# Minibinder variants against a Pooideae helical-domain protein

The target is the bifunctional inhibitor/plant lipid transfer protein/seed storage helical domain-containing protein from Pooideae.

Target sequence: MGSTTGASLLRALLFASLFAGFAAHLAAGEKDCYDERDSVIRMCKWTIKKGSPYVIPDMPCRLEVRKVDMPCICRVLTAADERIISPEKLVRCSREAGVALPVGSKCGTYTIVAPAPPSAHA

Starting binder sequence: SEREAIRAYLEERIEFLDHEIEGLIWAVQEVREEGSGEEEQQLVRELEAVIRRLVRQDIALEEELANV

Predicted structure:
Amino acid sequence: MGSTTGASLLRALLFASLFAGFAAHLAAGEKDCYDERDSVIRMCKWTIKKGSPYVIPDMPCRLEVRKVDMPCICRVLTAADERIISPEKLVRCSREAGVALPVGSKCGTYTIVAPAPPSAHA
Amino acid sequence: SEREAIRAYLEERIEFLDHEIEGLIWAVQEVREEGSGEEEQQLVRELEAVIRRLVRQDIALEEELANV
Repeated sequence: MGSTTGASLLRALLFASLFAGFAAHLAAGEKDCYDERDSVIRMCKWTIKKGSPYVIPDMPCRLEVRKVDMPCICRVLTAADERIISPEKLVRCSREAGVALPVGSKCGTYTIVAPAPPSAHA
Repeated sequence: SEREAIRAYLEERIEFLDHEIEGLIWAVQEVREEGSGEEEQQLVRELEAVIRRLVRQDIALEEELANV
């Protein structure tokens, strides 16, 4: 019987209820990877941005791509994101970092295609 | 404020670095369009090394800005 801690317990229960409601919302709707999306865009900025040639991803970008949920990021790209970064470059970047995305699926508005075969030289 | 001054400084540094990086990326493209011989390939490798160094600085500044 801890009635002297009733206000603290009530605050803890209210806090837990808000957290549980937030978690239930995520489970009922979709995976929340917006922070991961923002991190990949930051770490891979020059590899995936529109308006300039593709740049091979450097180690910080590669490591970030490998630790995030790339399929989720592809689902949550917005039109605003795609005005700044290219989902085609993002797919290429992911592939070069070692995280293949399924051919035929979408990344933003881009439909993923098989990578070009390696060049054969005589 | 102090925080606003730090933020403005970082933003200006990042913007300057972004312009330098973009210019170098276009320079790489221009060199590649001139040819794919050994001289062009060597210059591309050197420019790409500079780009990597600047991109790492850019990332560090972006992370610092995020923590302001």

All structures and binding outcomes here are computed, and none has been checked by experiment.

## 1. Asp18Met

The predicted effect of Asp18Met on binding is strongly unfavorable. In the starting design, Asp18 sits on the binder's first helix, where it forms a salt bridge with target Lys45 and rests against target Trp46. Methionine could offer the tryptophan a nonpolar surface, but it cannot pair with the lysine's charge, which may be why the variant has no reliable placement on the target. The starting design remains the incumbent.

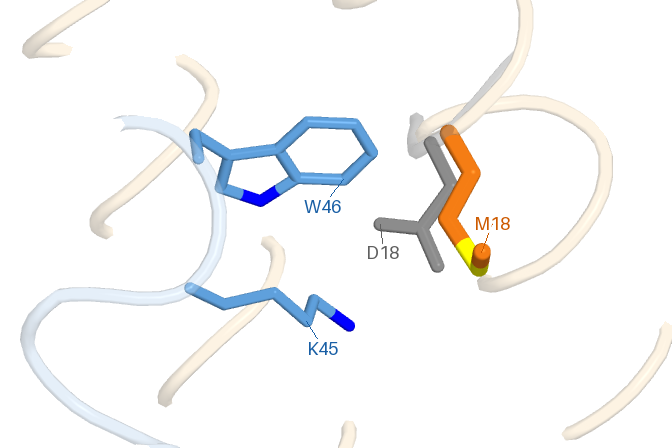
Asp18Met beside target Lys45 and Trp46, with the old side chain in gray, the new one in orange and the target residues in blue. Dashes in these pictures mark polar contacts in a single prediction; some don't hold up in repeat predictions, and the text doesn't count them.

## 2. Asp18Glu

In models of the complex, the Asp18Glu variant binds more favorably than the incumbent. Glu18 keeps both the salt bridge to target Lys45 and the contact with target Trp46. Since the partners are the same, the contacts alone do not explain the gain, though the extra methylene may let the carboxylate reach the lysine more comfortably. This variant becomes the incumbent.

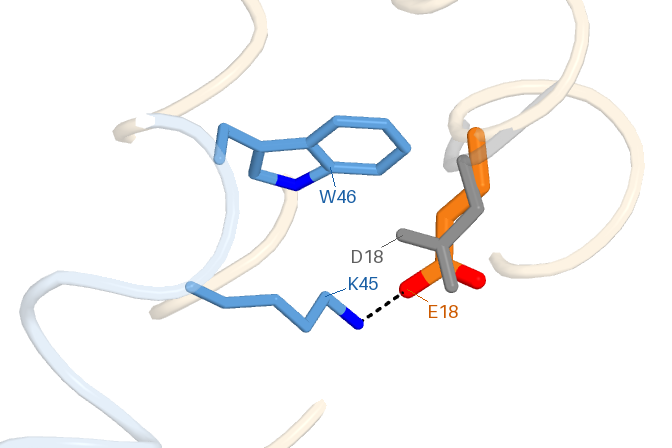
Asp18Glu with target Lys45 and Trp46.

## 3. Gln29Leu

Under Gln29Leu, predicted binding is much worse. Gln29, late in the binder's first helix, lies against target Pro53. Leucine looks like a reasonable partner for a proline ring, yet the modeled complex becomes uncertain. The polar amide may suit this spot better, although its contact with the proline does not show why. Gln29 stays.

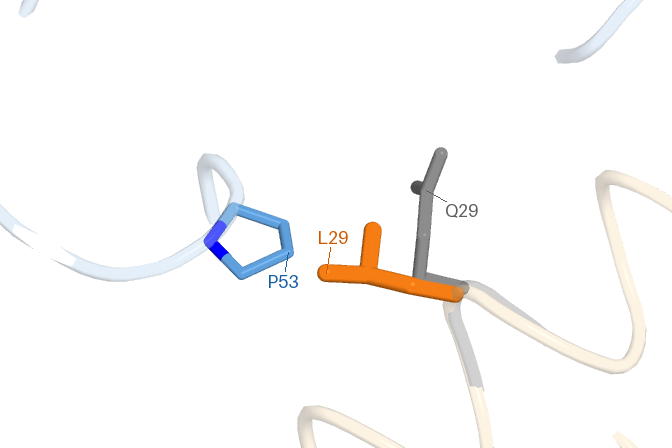
Gln29Leu overlaid on the earlier design's pose, near target Pro53.

## 4. Arg52Lys

Against the target, the Arg52Lys variant is predicted to perform far worse than the incumbent. Arg52, on the binder's second helix, leans against target Asp58. Lysine preserves the positive charge, but no dependable binding arrangement emerges. A positive charge near this aspartate is apparently not enough, and the change is dropped.

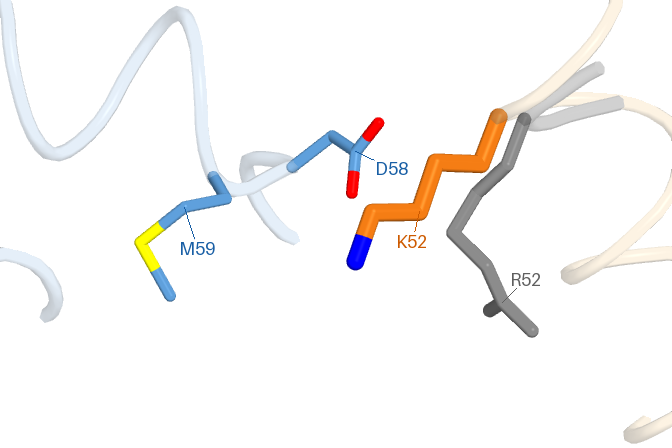
Arg52Lys overlaid on the earlier design's pose, with target Asp58 and Met59.

## 5. Arg32Glu

Computed binding worsens sharply with Arg32Glu. Arg32, toward the end of the binder's first helix, only grazes target His121, and glutamate makes no lasting contact with the target. So faint a contact does not explain so large a loss. Reversing the charge in a glutamate-rich stretch of the binder might instead add repulsion within the binder itself. Arg32 is retained.

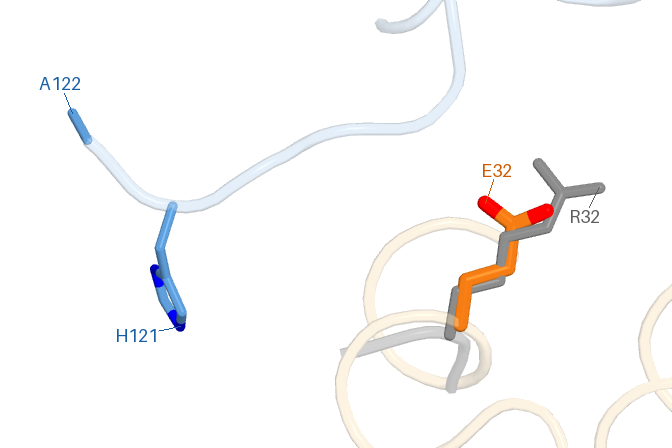
Arg32Glu with target His121 and Ala122.

## 6. Glu22Leu

Here Glu22Leu greatly lowers predicted binding. In the incumbent, Glu22 on the first helix forms a salt bridge with Lys49 in a target loop. Leucine removes that pairing, and the binder's position on the target is no longer well defined. The charge, or at least the polarity, of this side chain seems to matter, and Glu22 stays.

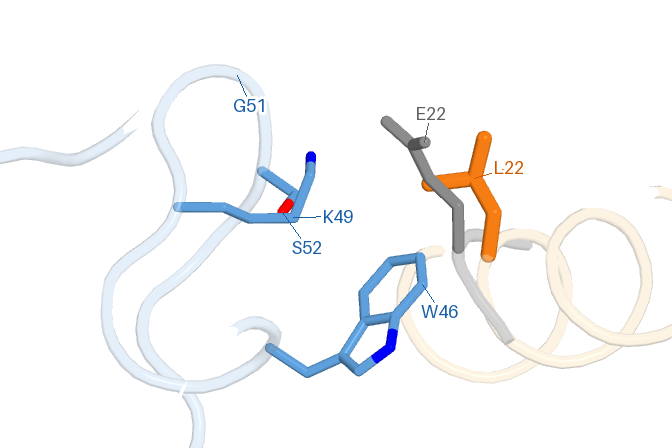
Glu22Leu overlaid on the earlier design's pose, with target Trp46, Lys49, Gly51 and Ser52.

## 7. Asp58Phe

The computed effect of Asp58Phe on binding is very unfavorable. Binder Asp58, on the second helix, forms a salt bridge with target Lys45 and a hydrogen bond with target Trp46. Phenylalanine can make neither bond and needs much more room. Either problem could explain why the variant fails to dock convincingly. The incumbent stands.

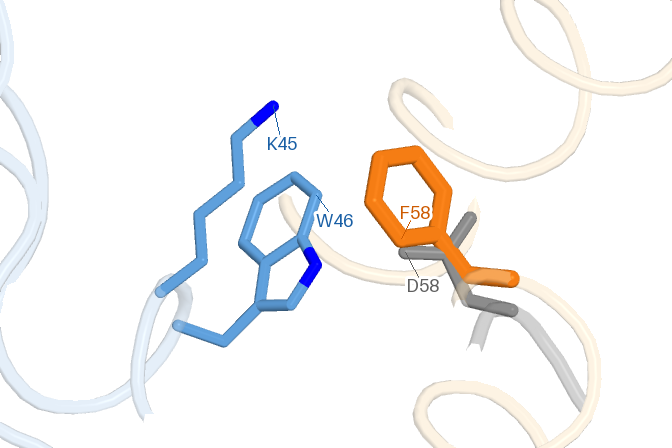
Binder Asp58Phe beside target Lys45 and Trp46.

## 8. Val55Ala

In the modeled complex, the Val55Ala variant binds far more favorably than the incumbent. Binder Val55, on the second helix, touches target Trp46, and alanine keeps that contact with just a methyl group. The smaller side chain may let the indole ring settle closer to the helix. Alanine also favors helical structure more than the β-branched valine does. The new incumbent carries Glu18 and Ala55.

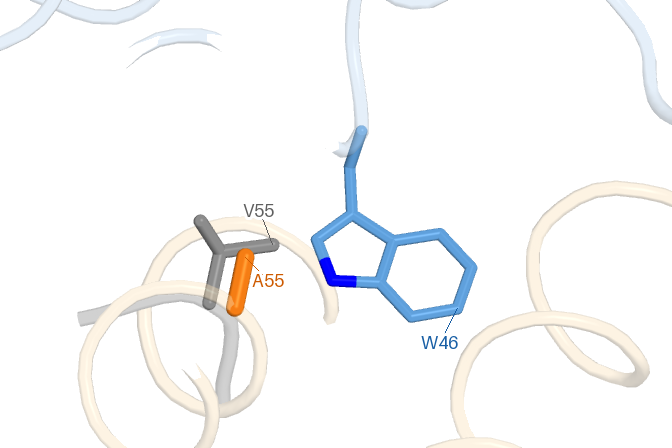
Binder Val55Ala next to target Trp46.

## 9. Asp58Thr

Under Asp58Thr, binding is expected to be much worse. Threonine is close to aspartate in size and can form hydrogen bonds, but it lacks the carboxylate with which binder Asp58 engages target Lys45 and Trp46. The variant cannot be placed reliably. This suggests that bulk was not phenylalanine's only problem, since a small, neutral, polar group also falls short. Asp58 stays.

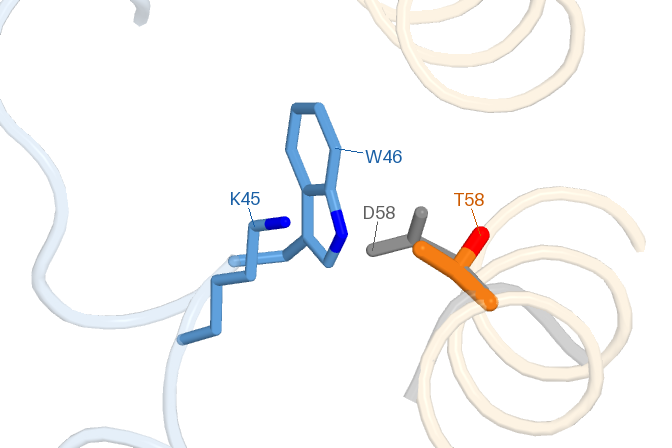
Binder Asp58Thr overlaid on the earlier design's pose, with target Lys45 and Trp46.

## 10. Ala55Lys

The Ala55Lys variant performs far worse than the incumbent in the predictions. Like alanine, Lys55 touches target Trp46, and it adds a salt bridge to target Asp58. Elsewhere, however, binder Arg52 loses its contact with that aspartate, binder Arg56 loses its salt bridge to it, and binder Asp58 loses its hydrogen bond to target Trp46. The long lysine appears to gain its partner by displacing its neighbors. Ala55 is kept.

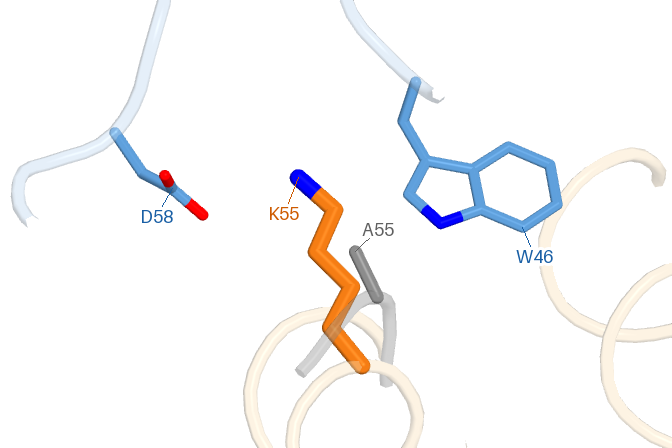
Ala55Lys with target Trp46 and Asp58.

## 11. Glu62Gln

Predicted binding with Glu62Gln falls steeply. Glu62, on the second helix, joins binder Glu18 and Asp58 in pairing with target Lys45. Glutamine has nearly the same shape but no charge, and the variant yields no trustworthy complex. Such a close substitution points to the negative charge as the important feature. The incumbent is unchanged.

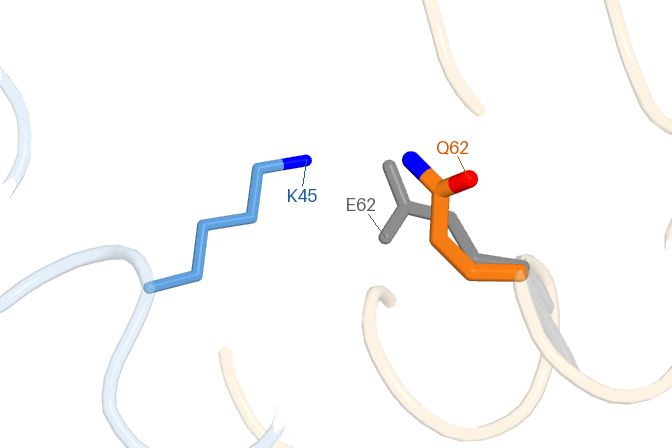
Glu62Gln overlaid on the earlier design's pose, near target Lys45.

## 12. Asp58Lys

Here Asp58Lys lowers modeled binding severely. The binder carboxylate that bonds to target Lys45 and Trp46 gives way to a long, positively charged side chain, and no clear docking arrangement remains. Repulsion from the target lysine may add to the damage, though the neutral replacements suggest that losing aspartate is costly enough. The change is discarded.

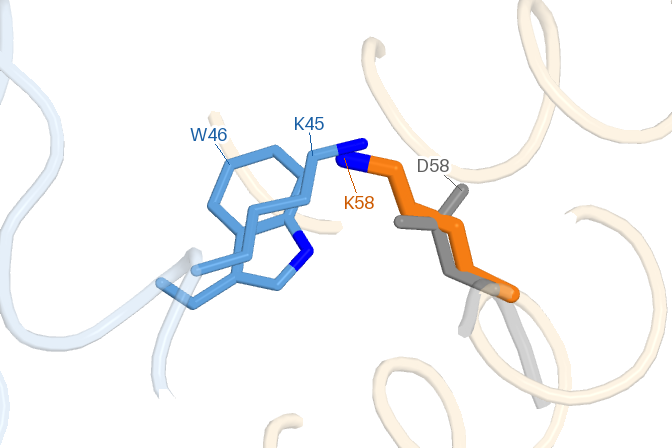
Binder Asp58Lys overlaid on the earlier design's pose, with target Lys45 and Trp46.

## 13. Asp58Glu

For Asp58Glu, the predicted effect on binding is strongly unfavorable. Glutamate keeps the charge that binder Asp58 presents to target Lys45 and Trp46, yet the binder's placement becomes unreliable. Together with the phenylalanine, threonine and lysine variants, this implies that the position needs a carboxylate at aspartate's reach. The same lengthening that helps at binder position 18 hurts here, so Asp58 remains.

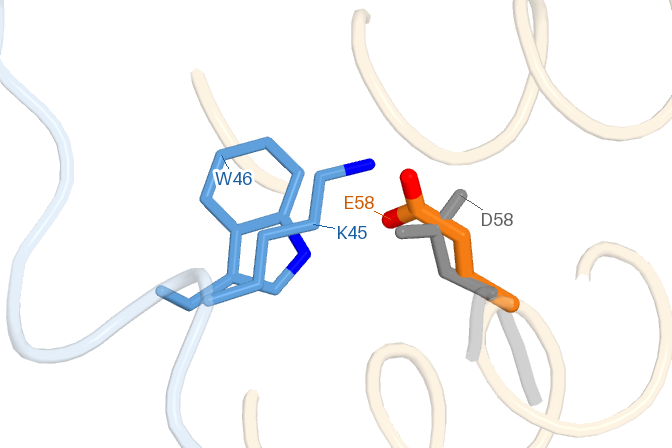
Binder Asp58Glu overlaid on the earlier design's pose, beside target Lys45 and Trp46.

## 14. Arg56Ile

Modeled with the target, the Arg56Ile variant binds much less favorably than the incumbent. From the binder's second helix, Arg56 donates a hydrogen bond to the backbone of target Met43, forms a salt bridge with target Asp58 and lies against target Pro60. Isoleucine holds no consistent contact with the target, and binder Ala55 also loses touch with target Trp46. Arginine's reach and charged tip probably help seat this part of the helix. Arg56 stays.

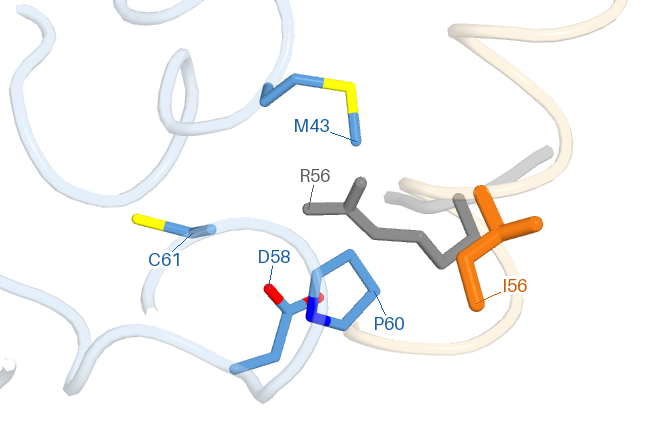
Binder Arg56Ile with target Met43, Asp58, Pro60 and Cys61.

## 15. Ile25Pro

Under Ile25Pro, computed binding is far worse. Ile25, on the binder's first helix, fits against a nonpolar patch formed by target Trp46, Pro53 and Val55. With proline, the models give no well-defined complex. Proline lacks a backbone amide hydrogen and tends to kink helices, so the loss could reflect a distorted helix, missing hydrophobic contact or both. Ile25 is retained.

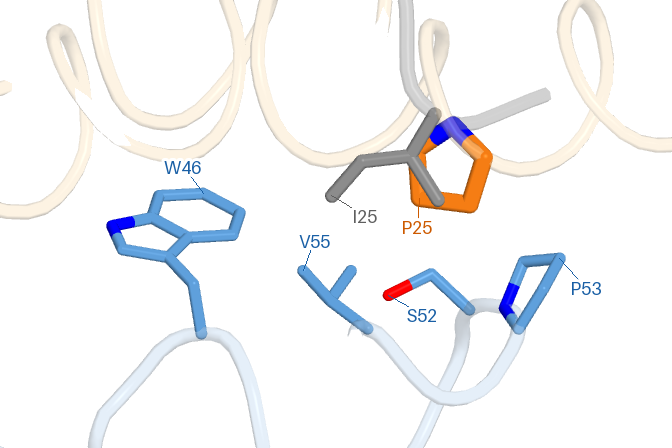
Ile25Pro overlaid on the earlier design's pose, with target Trp46, Ser52, Pro53 and Val55.

## 16. Ala55Tyr

Against the target, the Ala55Tyr variant is expected to perform much worse than the incumbent. Where alanine touches only target Trp46, tyrosine also reaches target Cys44 and Asp58, with hydrogen bonds to the Cys44 backbone and to target Thr47. Binder Glu22 gains contact with the tryptophan, but binder Arg56 loses its salt bridge to target Asp58.

Lysine at this position costs the same salt bridge, which suggests that large side chains disturb a fit worth more than the contacts they add. Ala55 stays.

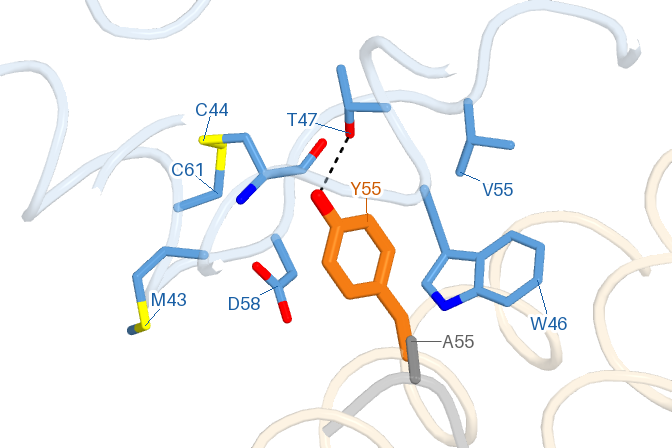
Ala55Tyr among target Met43, Cys44, Trp46, Thr47, Val55, Asp58 and Cys61.

## 17. Arg52Ser

Predicted binding improves with Arg52Ser. Binder Ser52 stays against target Asp58, as arginine did, and adds a hydrogen bond to it. One helical turn away, binder Glu48 comes into contact with target Ile56. A short hydrogen-bond donor may allow a closer approach than either arginine or lysine. This variant becomes the incumbent, carrying Glu18, Ser52 and Ala55.

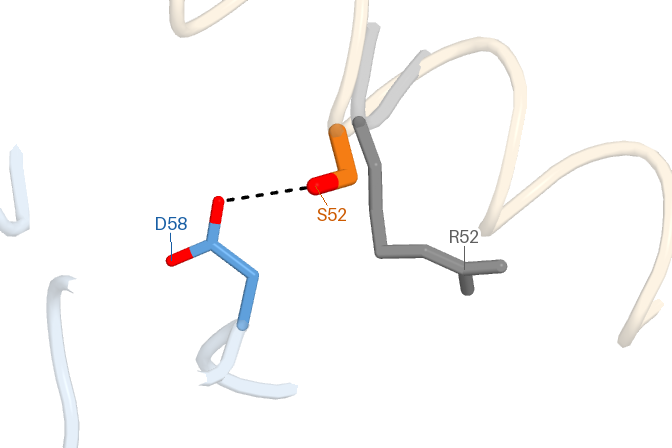
Binder Arg52Ser beside target Asp58.

## 18. Glu18Leu

Here Glu18Leu sharply lowers expected binding. Binder Glu18 pairs with target Lys45 while resting on target Trp46, and with leucine the binder has no convincing position on the target. Both nonpolar residues tried here, methionine and leucine, fare badly, so hydrophobic contact with the tryptophan probably cannot replace the salt bridge. Glu18 is kept.

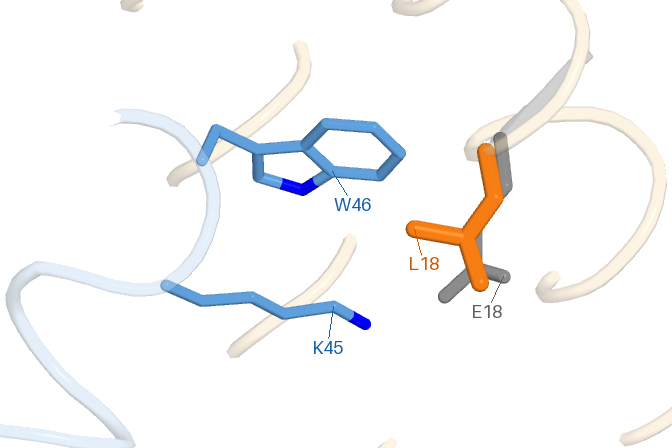
Glu18Leu overlaid on the earlier design's pose, with target Lys45 and Trp46.

## 19. Glu62Gln with Ser52 in the binder

The computed effect of Glu62Gln on binding, now in the incumbent that carries Ser52, is again very unfavorable. The neutral amide cannot reproduce Glu62's salt bridge to target Lys45, and the complex is once more uncertain. The gain at binder position 52 does not appear to make this charge dispensable. Glu62 stays.

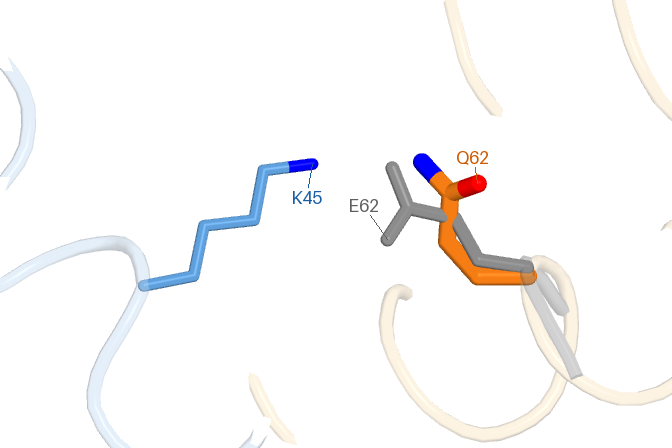
Glu62Gln overlaid on the earlier design's pose, beside target Lys45.

## The resulting design

The best design combines Asp18Glu, Arg52Ser and Val55Ala. It is predicted to bind far better than the starting design, and its interface is modeled with confidence.

Final binder sequence: SEREAIRAYLEERIEFLEHEIEGLIWAVQEVREEGSGEEEQQLVRELEAVISRLARQDIALEEELANV

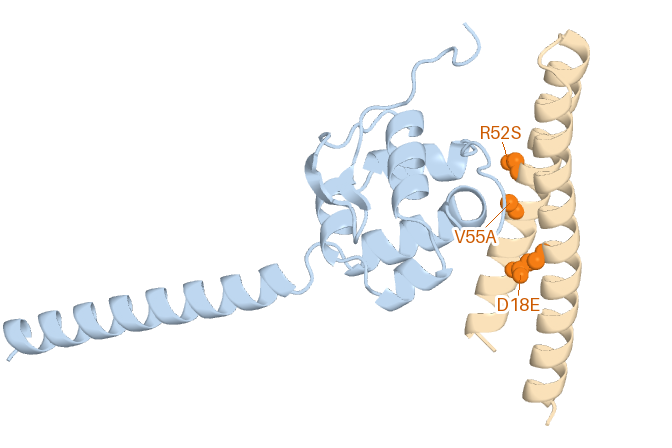
The whole final complex, with the target in pale blue, the binder in pale orange and the side chains that differ from the start as orange spheres.

## What this target wants from a binder

The predictions favor an acidic cluster around target Lys45, supplied by binder positions 18, 58 and 62. Length matters as well as charge: glutamate is preferred at 18, whereas 58 favors aspartate, which also hydrogen-bonds to target Trp46. At 62, even the neutral counterpart of glutamate is a poor substitute.

Around target Trp46, the favored surface is nonpolar and closely fitted, with binder Ile21, Ile25 and a small alanine at 55. Binder Ile25, Trp26 and Gln29 cover the target loop around Pro53. Binder Ile59 meets target Arg42 and Met43, and binder Glu63 pairs with that arginine. The roles of binder positions 21, 26, 59 and 63 rest on modeled contacts alone, since no variant alters them.

Facing target Asp58, the predictions favor a short hydrogen-bonding serine at binder position 52 and an arginine at 56. They also favor keeping binder Glu22 and Arg32, although neither is among the final design's main contacts.

The predictions argue against neutralizing the acids around target Lys45 and, in the binder, against proline at 25, leucine at 29, lysine at 52 and isoleucine at 56. They also disfavor large side chains at binder position 55, even ones that make new contacts of their own.